Side-chain changes in a minibinder against a MarR-type helix-turn-helix protein

A phenylalanine on one of the target's helices stood out at the binding site, where tyrosine, leucine and alanine side chains of the starting binder gathered around it. The target was an HTH marR-type domain-containing protein from Micrococcales, and the binder was a helical minibinder of 68 residues. All structures and effects on binding were computed, not measured.

Target sequence: MIDPTAEDPGQGAGYGPPGRPRDAGSDDPRDWPVGRLLSAAARRVEREWNTHLSAWDLNHASLPVLVHLMGGPRSQRELAHLCGVTEQTTSRVLDRMQRTGYVTRTEHPQDRRRHVIALTDAGRGAFLQASAPRAAEAMVTRGLTPEQVAQLHDLLVLVARPERSERSDEAAESTAPDADGGRLA

Starting binder sequence: GIIELLEELIKVMKESGGAPRYLVKALEGYLKYGREHPEAIEKMSEEAKEKYKEFLRNLIDQYKEYLQ

The predicted pose of the binder on its target:
């Protein structure tokens, strides 16, 4: 169970529940607890996702802007508000998207202080192509067999399922179990 | 048409449980905009309309595979 050559049994080794890694300082992912592995995998997938988006000259900052523009033309001020960023940040994102032909930016006919931003057909197509589920799935599953992908999918569905799936009337919204207590597991 | 395909896609995406929330939100916005502004879709060339329909059908098929 515990490696008899372990140097410091007090640094997480031997204290946790069975099945939890005892070497919190290890650089070997095989020694990490499942929660840490899930977080690390999510960060790696996000980096690969941004690399993928770069093929369309998009990045993670482009996504909220594209989401809101799918619903029709918006002012730059509206986009900044909806995206939760400054107008300056929004303007930089829009400059990049206008250069690639994904949006148009024109002055509002009744208020020249406002600009009307709209997706082009090219921008809509790029967003939908970049967001296609098979492209995203391929990035996550590189290096796995189809059987392993199916197993991973089933496990992630269980992990991601909210507590309300237990047919409890209001359990998930009324309590927030402290997962860091360890004993709850 | 495009509207009907968007409706079906959103339904399948929600039933699958695997669709990114931002994509569902984006498509719901596009559906709402298309219903409120039918001239925007009518303005599209027939070639553009057919390309978008084909893309939507492919997405619907992909999400139906997730239900299996």
């Amino acid at each position: 169970m515990i490696d008899p050559t372990a140097e410091d049994p007090g640094q997480g080794a031997g204290y946790g529940p069975p099945g939890r890694p005892r070497d919190a300082g290890s650089d070997d992912p095989r020694d990490w607890p499942v929660g840490r592995l899930l977080s690390a995998a999510a960060r790696r997938v996000e980096r690969e996702w941004n690399t993928h988006l770069s093929a369309w000259d998009l990045n993670h900052a482009s996504l909220p802007v594209l989401v809101h523009l799918m619903g029709g033309p918006r002012s730059q001020r509206e986009l900044a508000h909806l995206c939760g960023v400054t107008e300056q940040t929004t303007s930089r994102v829009l400059d990049r998207m206008q250069r690639t032909g994904y949006v148009t930016r024109t002055e509002h006919p009744q208020d020249r202080r406002r600009h009307v931003i709209a997706l082009t057909d090219a921008g809509r197509g790029a967003f939908l192509q970049a967001s296609a589920p098979r492209a995203a799935e391929a990035m996550v599953t590189r290096g796995l067999t189809p059987e392993q992908v199916a197993q991973l999918h089933d496990l992630l569905v269980l992990v991601a399922r909210p507590e309300r799936s237990e047919r409890s009337d209001e359990a998930a919204e009324s309590t927030a179990p402290d997962a860091d207590g360890g004993r709850l597991a | 048409g495009i509207i009907e395909l968007l409706e079906e896609l959103i339904k399948v995406m929600k039933e699958s449980g695997g669709a990114p929330r931002y994509l569902v939100k984006a498509l719901e916005g596009y559906l709402k905009y298309g219903r409120e502004h039918p001239e925007a879709i009518e303005k599209m060339s027939e070639e553009a309309k057919e390309k978008y329909k084909e893309f939507l059908r492919n997405l619907i098929d992909q999400y139906k595979e997730y239900l299996q």

At the start, binder helix 2 lay against target V67, M70 and F127 and reached G71, G72 and P73, where a target helix gave way to a loop. Binder helix 4 ran along the target from D121 to E137. Each trial made one change to the baseline, the best design up to that point.

In trial 1, with Y to F at position 22, the binder was predicted to bind the target about as tightly. Either ring at this helix 2 position rested against target V67 and F127, suggesting that the hydroxyl added little. Elsewhere, binder Y66 lost its hydrogen bond to target E137. The starting design remained the baseline.

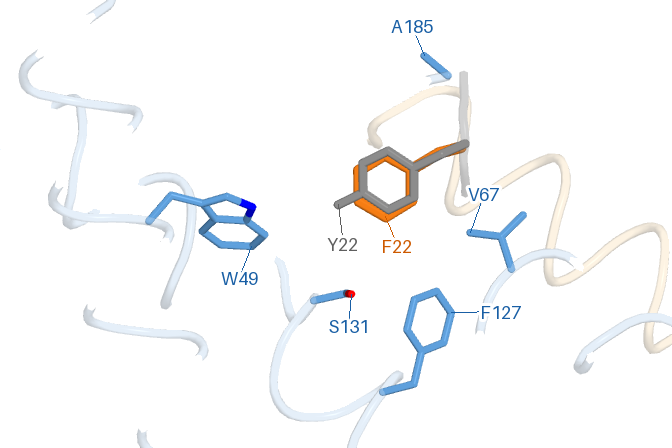
Y to F at position 22, with the old side chain in gray, the new one in orange, and target residues including V67 and F127 in blue. The close-ups each come from a single predicted structure, whose polar contacts are dashed; only those that persist from model to model count as bonds in the text.

If A to K at position 26 were made, as in trial 2, binding would probably be severely compromised. The alanine, on helix 2, nestled among target V67, M70 and F127, whereas the lysine variant could not be placed reliably on the target. A long, charged side chain presumably did not fit a hydrophobic space suited to a methyl group. Alanine was retained.

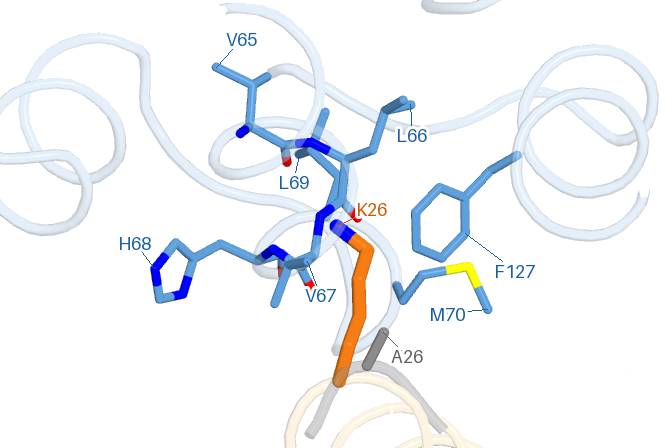
A to K at position 26, with the variant laid onto the earlier pose near target V67, M70 and F127.

In the model for trial 3, E to H at position 65 appeared to leave the binder no better or worse at binding. The glutamate on helix 4 formed a salt bridge with target R134, while histidine made no lasting contact. The ion pair seemed to contribute little, as is common when water competes for the charges. The baseline was unchanged.

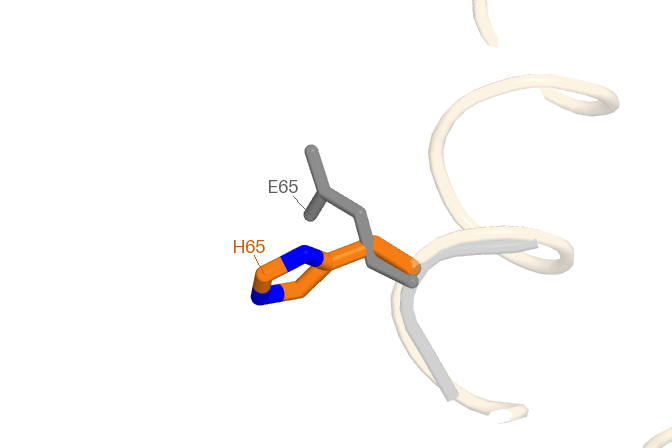
E to H at position 65, with the old binder laid onto the new pose.

Trial 4 concerned K to E at position 25, and predicted binding held. Neither side chain at this helix 2 position engaged the target steadily, which probably explained why reversing the charge mattered so little. Lysine stayed.

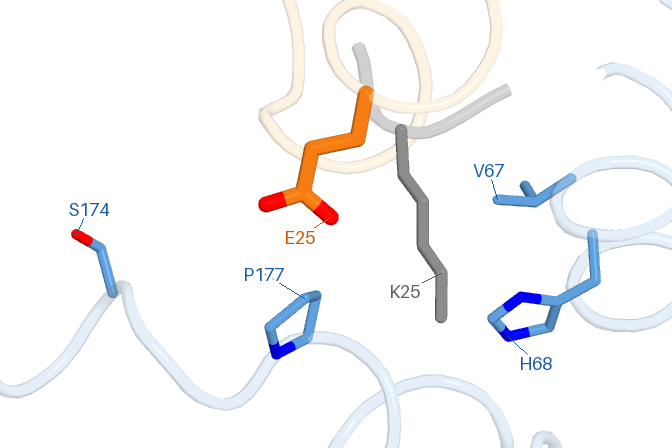
K to E at position 25, shown with target V67, H68, S174 and P177.

With G to R at position 18, in trial 5, the modelled binder appeared to bind more tightly. The glycine, in a binder loop, had no persistent contact with the target. Arginine reached across to form a salt bridge with target E137 and lay against P146, so its length and positive charge plausibly extended the interface. This variant became the baseline.

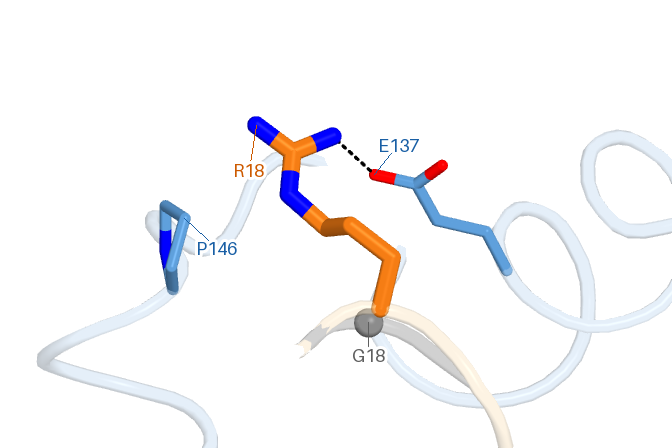
G to R at position 18 near target E137 and P146, with the old binder laid onto the new pose.

If L to A at position 27 were made, as in trial 6, binding would be expected to weaken. The leucine on helix 2 only grazed target M70 and L128. Alanine had no steady contact, and binder Y22 lost touch with target F127. Such light contacts hardly explained the outcome, and the leucine may instead have helped hold its helix in position. It was retained.

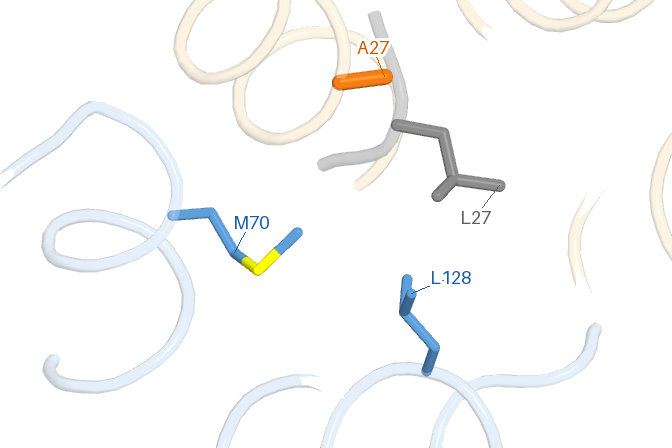
L to A at position 27, shown with target M70 and L128.

In the model for trial 7, Y to W at position 66 left the binder about equally good at binding. The tyrosine near the end of helix 4 hydrogen-bonded to target E137, whereas tryptophan lay against P133 and E137. Packing by the broader ring may have offset the lost bond. The change was not adopted.

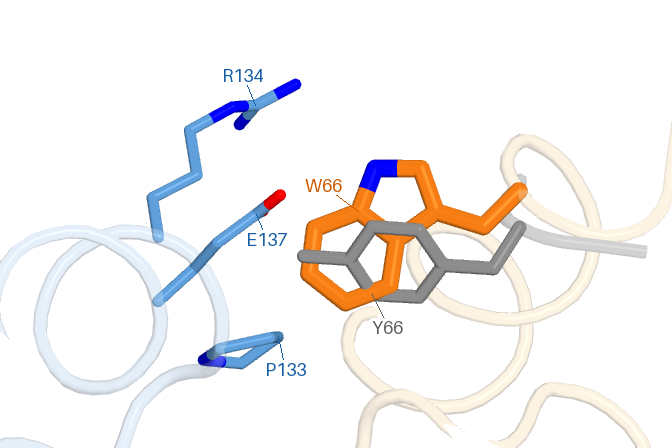
Y to W at position 66, shown with target P133, R134 and E137.

The change in trial 8 was Y to F at position 63, and computed binding held. Both rings on helix 4 leaned on target P133, and binder K25 gained a contact with target V67. Proline packs well against aromatic faces, an interaction that probably had no need of the hydroxyl. The baseline kept its tyrosine.

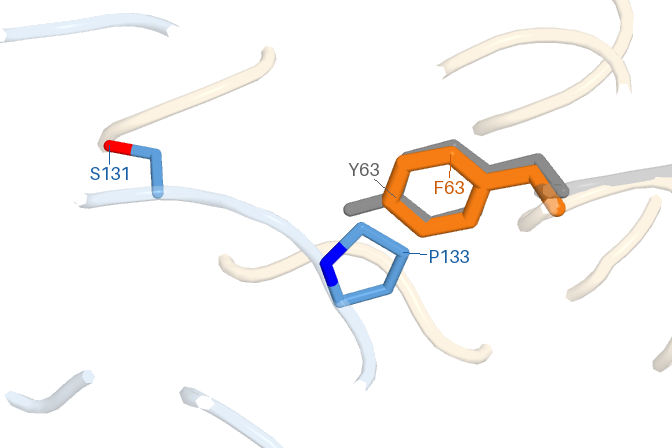
Y to F at position 63, shown with target S131 and P133.

With Y to L at position 33, in trial 9, the binder was predicted to bind less tightly. The tyrosine on helix 2 covered target G71, G72 and P73, while leucine reached only the glycines. Also lost were the salt bridge from binder R18 and the hydrogen bond from binder Y66, both to target E137, and the packing of binder Q62 against target P133. Glycines leave the backbone exposed, and a branched side chain may have sat on that surface less well than a flat ring. Tyrosine stayed.

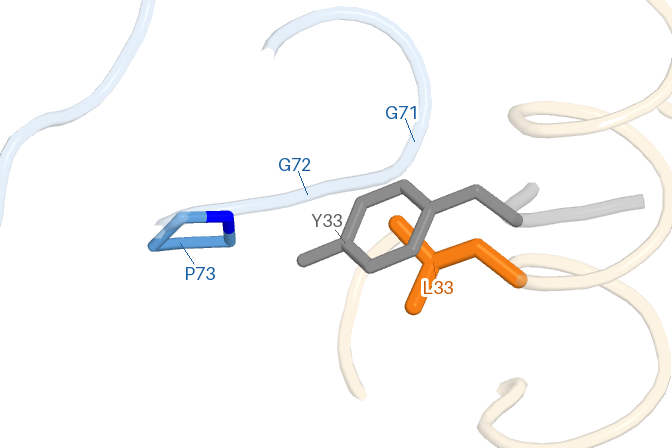
Y to L at position 33, shown with target G71, G72 and P73.

If F to D at position 55 were made, as in trial 10, binding would be expected to improve. The phenylalanine on helix 4 pressed against target L128 and Q129. Aspartate kept the L128 contact and hydrogen-bonded to Q129, although binder Y22 parted from target F127. Either the new bond or relief from a bulky ring could have helped, and this comparison alone did not separate them. The change joined R18 in the baseline.

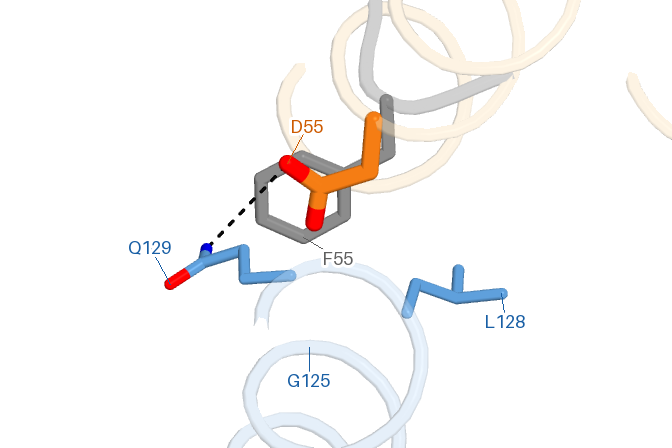
F to D at position 55, shown with target G125, L128 and Q129.

In the model for trial 11, Y to A at position 30 appeared to leave the binder better at binding. In the baseline, this helix 2 tyrosine touched target M70 and R124 and hydrogen-bonded to the latter. Alanine kept only M70, but binder Y22 regained target F127 and binder K25 met target V67. Removing the ring may have let the helix settle more favorably, outweighing the lost bond. The change was carried forward with R18 and D55.

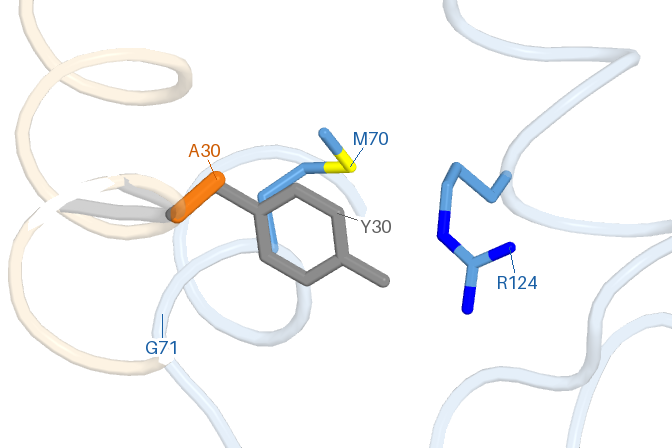
Y to A at position 30, shown with target M70, G71 and R124.

Trial 12 concerned Y to H at position 33, and predicted binding was maintained. Histidine lay on target G71 and G72 without the tyrosine's contact to P73, and binder Y22 picked up target W49. Leucine had also missed P73 yet fared worse, so a flat ring over the glycines seemed more important than reaching the proline. The baseline was unchanged.

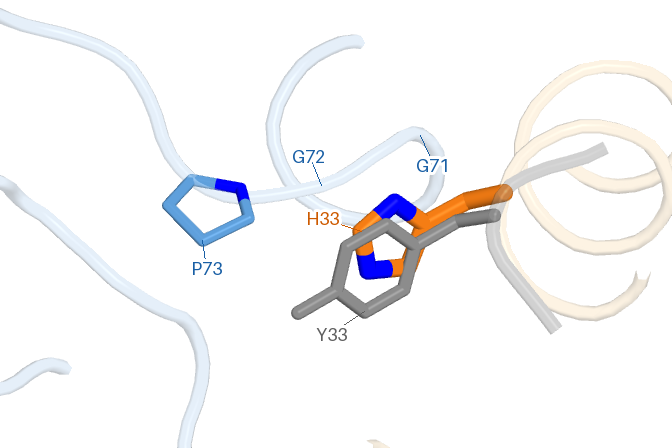
Y to H at position 33, shown with target G71, G72 and P73.

With D to N at position 55, in trial 13, the modelled binder appeared to bind just as tightly. Asparagine preserved the contact with target L128 and the hydrogen bond to Q129, and binder L56 also came against L128. The negative charge therefore seemed dispensable. Aspartate remained in the baseline.

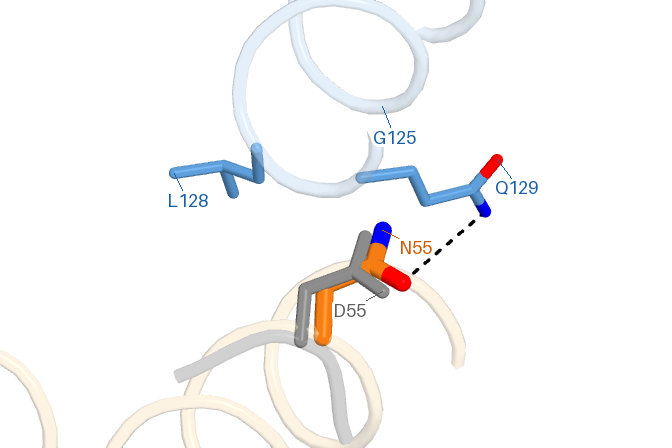
D to N at position 55, shown with target G125, L128 and Q129.

If E to D at position 65 were made, as in trial 14, predicted binding would be essentially untouched. The shorter acid still paired with target R134, and binder R18 recovered a contact with target P146. Together with the histidine variant, this suggested a tolerant position. Glutamate was kept.

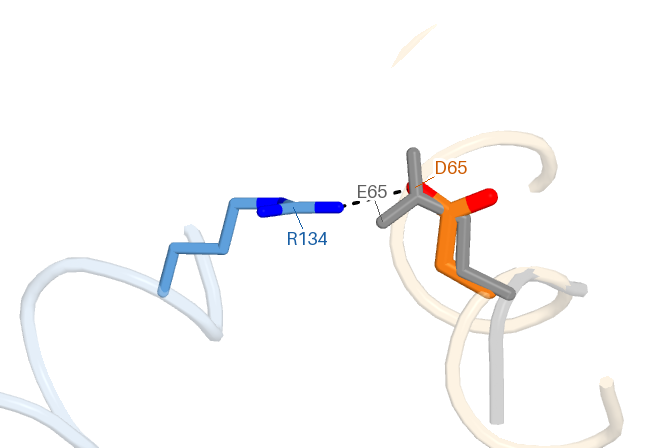
E to D at position 65, shown with target R134.

In the model for trial 15, D to L at position 55 left the binder neither better nor worse at binding. Leucine touched target L128 and Q129 without the aspartate's hydrogen bond. Because aspartate, asparagine and leucine fared alike, the earlier gain probably came from removing the large phenyl ring rather than from adding polarity. The baseline stood.

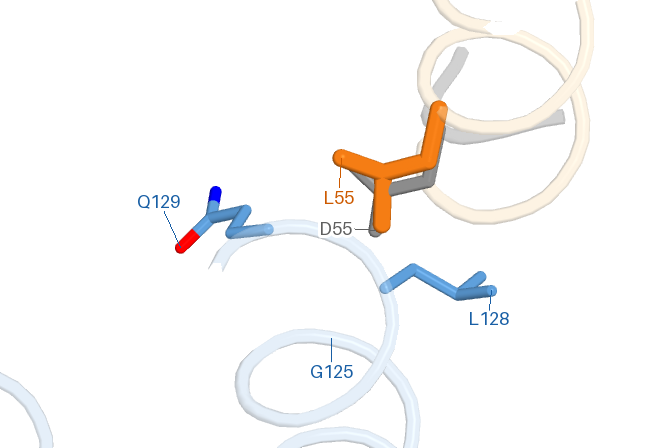
D to L at position 55, shown with target G125, L128 and Q129.

The change in trial 16 was L to I at position 59, and computed binding held. In the baseline, this helix 4 leucine rested on target L128. Isoleucine touched A132 as well, and binder Q62 formed a hydrogen bond to the backbone of target R134. The added contacts brought no evident benefit, and leucine stayed.

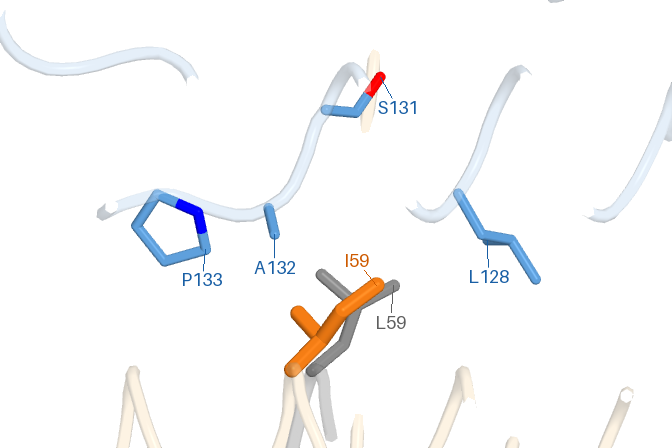
L to I at position 59, shown with target L128, S131, A132 and P133.

With P to Y at position 20, in trial 17, the binder was predicted to bind about as tightly. Neither residue at this loop position held a contact with the target, consistent with the neutral outcome. Elsewhere, binder L59 reached target A132 and binder Q62 hydrogen-bonded to the backbone of target R134. The change was not adopted.

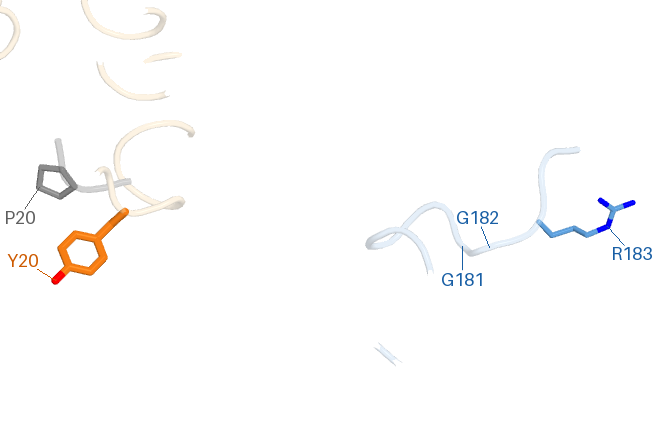
P to Y at position 20, shown with target G181, G182 and R183.

The best design overall was that of trial 11, which combined G to R at position 18, Y to A at position 30 and F to D at position 55. It was predicted to bind far better than the starting design, and its interface was modelled with confidence.

Final binder sequence: GIIELLEELIKVMKESGRAPRYLVKALEGALKYGREHPEAIEKMSEEAKEKYKEDLRNLIDQYKEYLQ

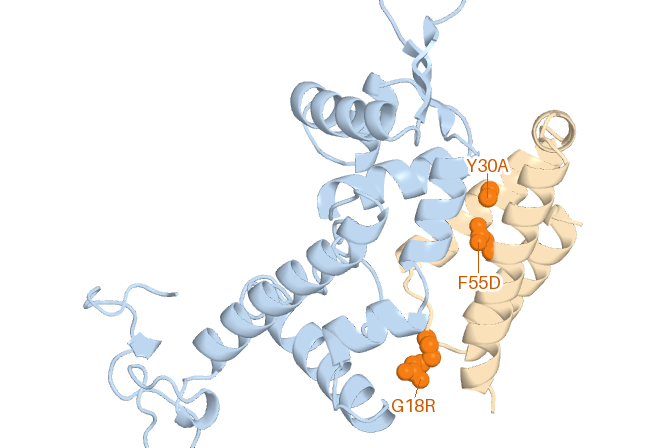
The final complex, with the target in pale blue, the binder in pale orange and the side chains that differ from the start as orange spheres.

On binder helix 2, the predictions favored a close hydrophobic fit against target V67, M70 and F127, supplied by Y22, L23, A26 and A30. Alanine was preferred to lysine at position 26 and to tyrosine at 30, while tyrosine or phenylalanine served at 22. Leucine was favored at 27 despite its slight contact, and a flat ring, tyrosine or histidine, suited position 33 over the target's glycines. In the preceding binder loop, arginine was favored at 18, within reach of target E137.

On binder helix 4, the predictions favored a medium-sized side chain, polar or not, at position 55 against target L128 and Q129. They accepted leucine or isoleucine at 59 and the aromatic rings tried at 63 and 66 near target P133, and the salt bridge from position 65 appeared optional. The choices to avoid were a bulky ring at 30 or 55, truncation at 27, leucine at 33 and, above all, a long, charged side chain at 26.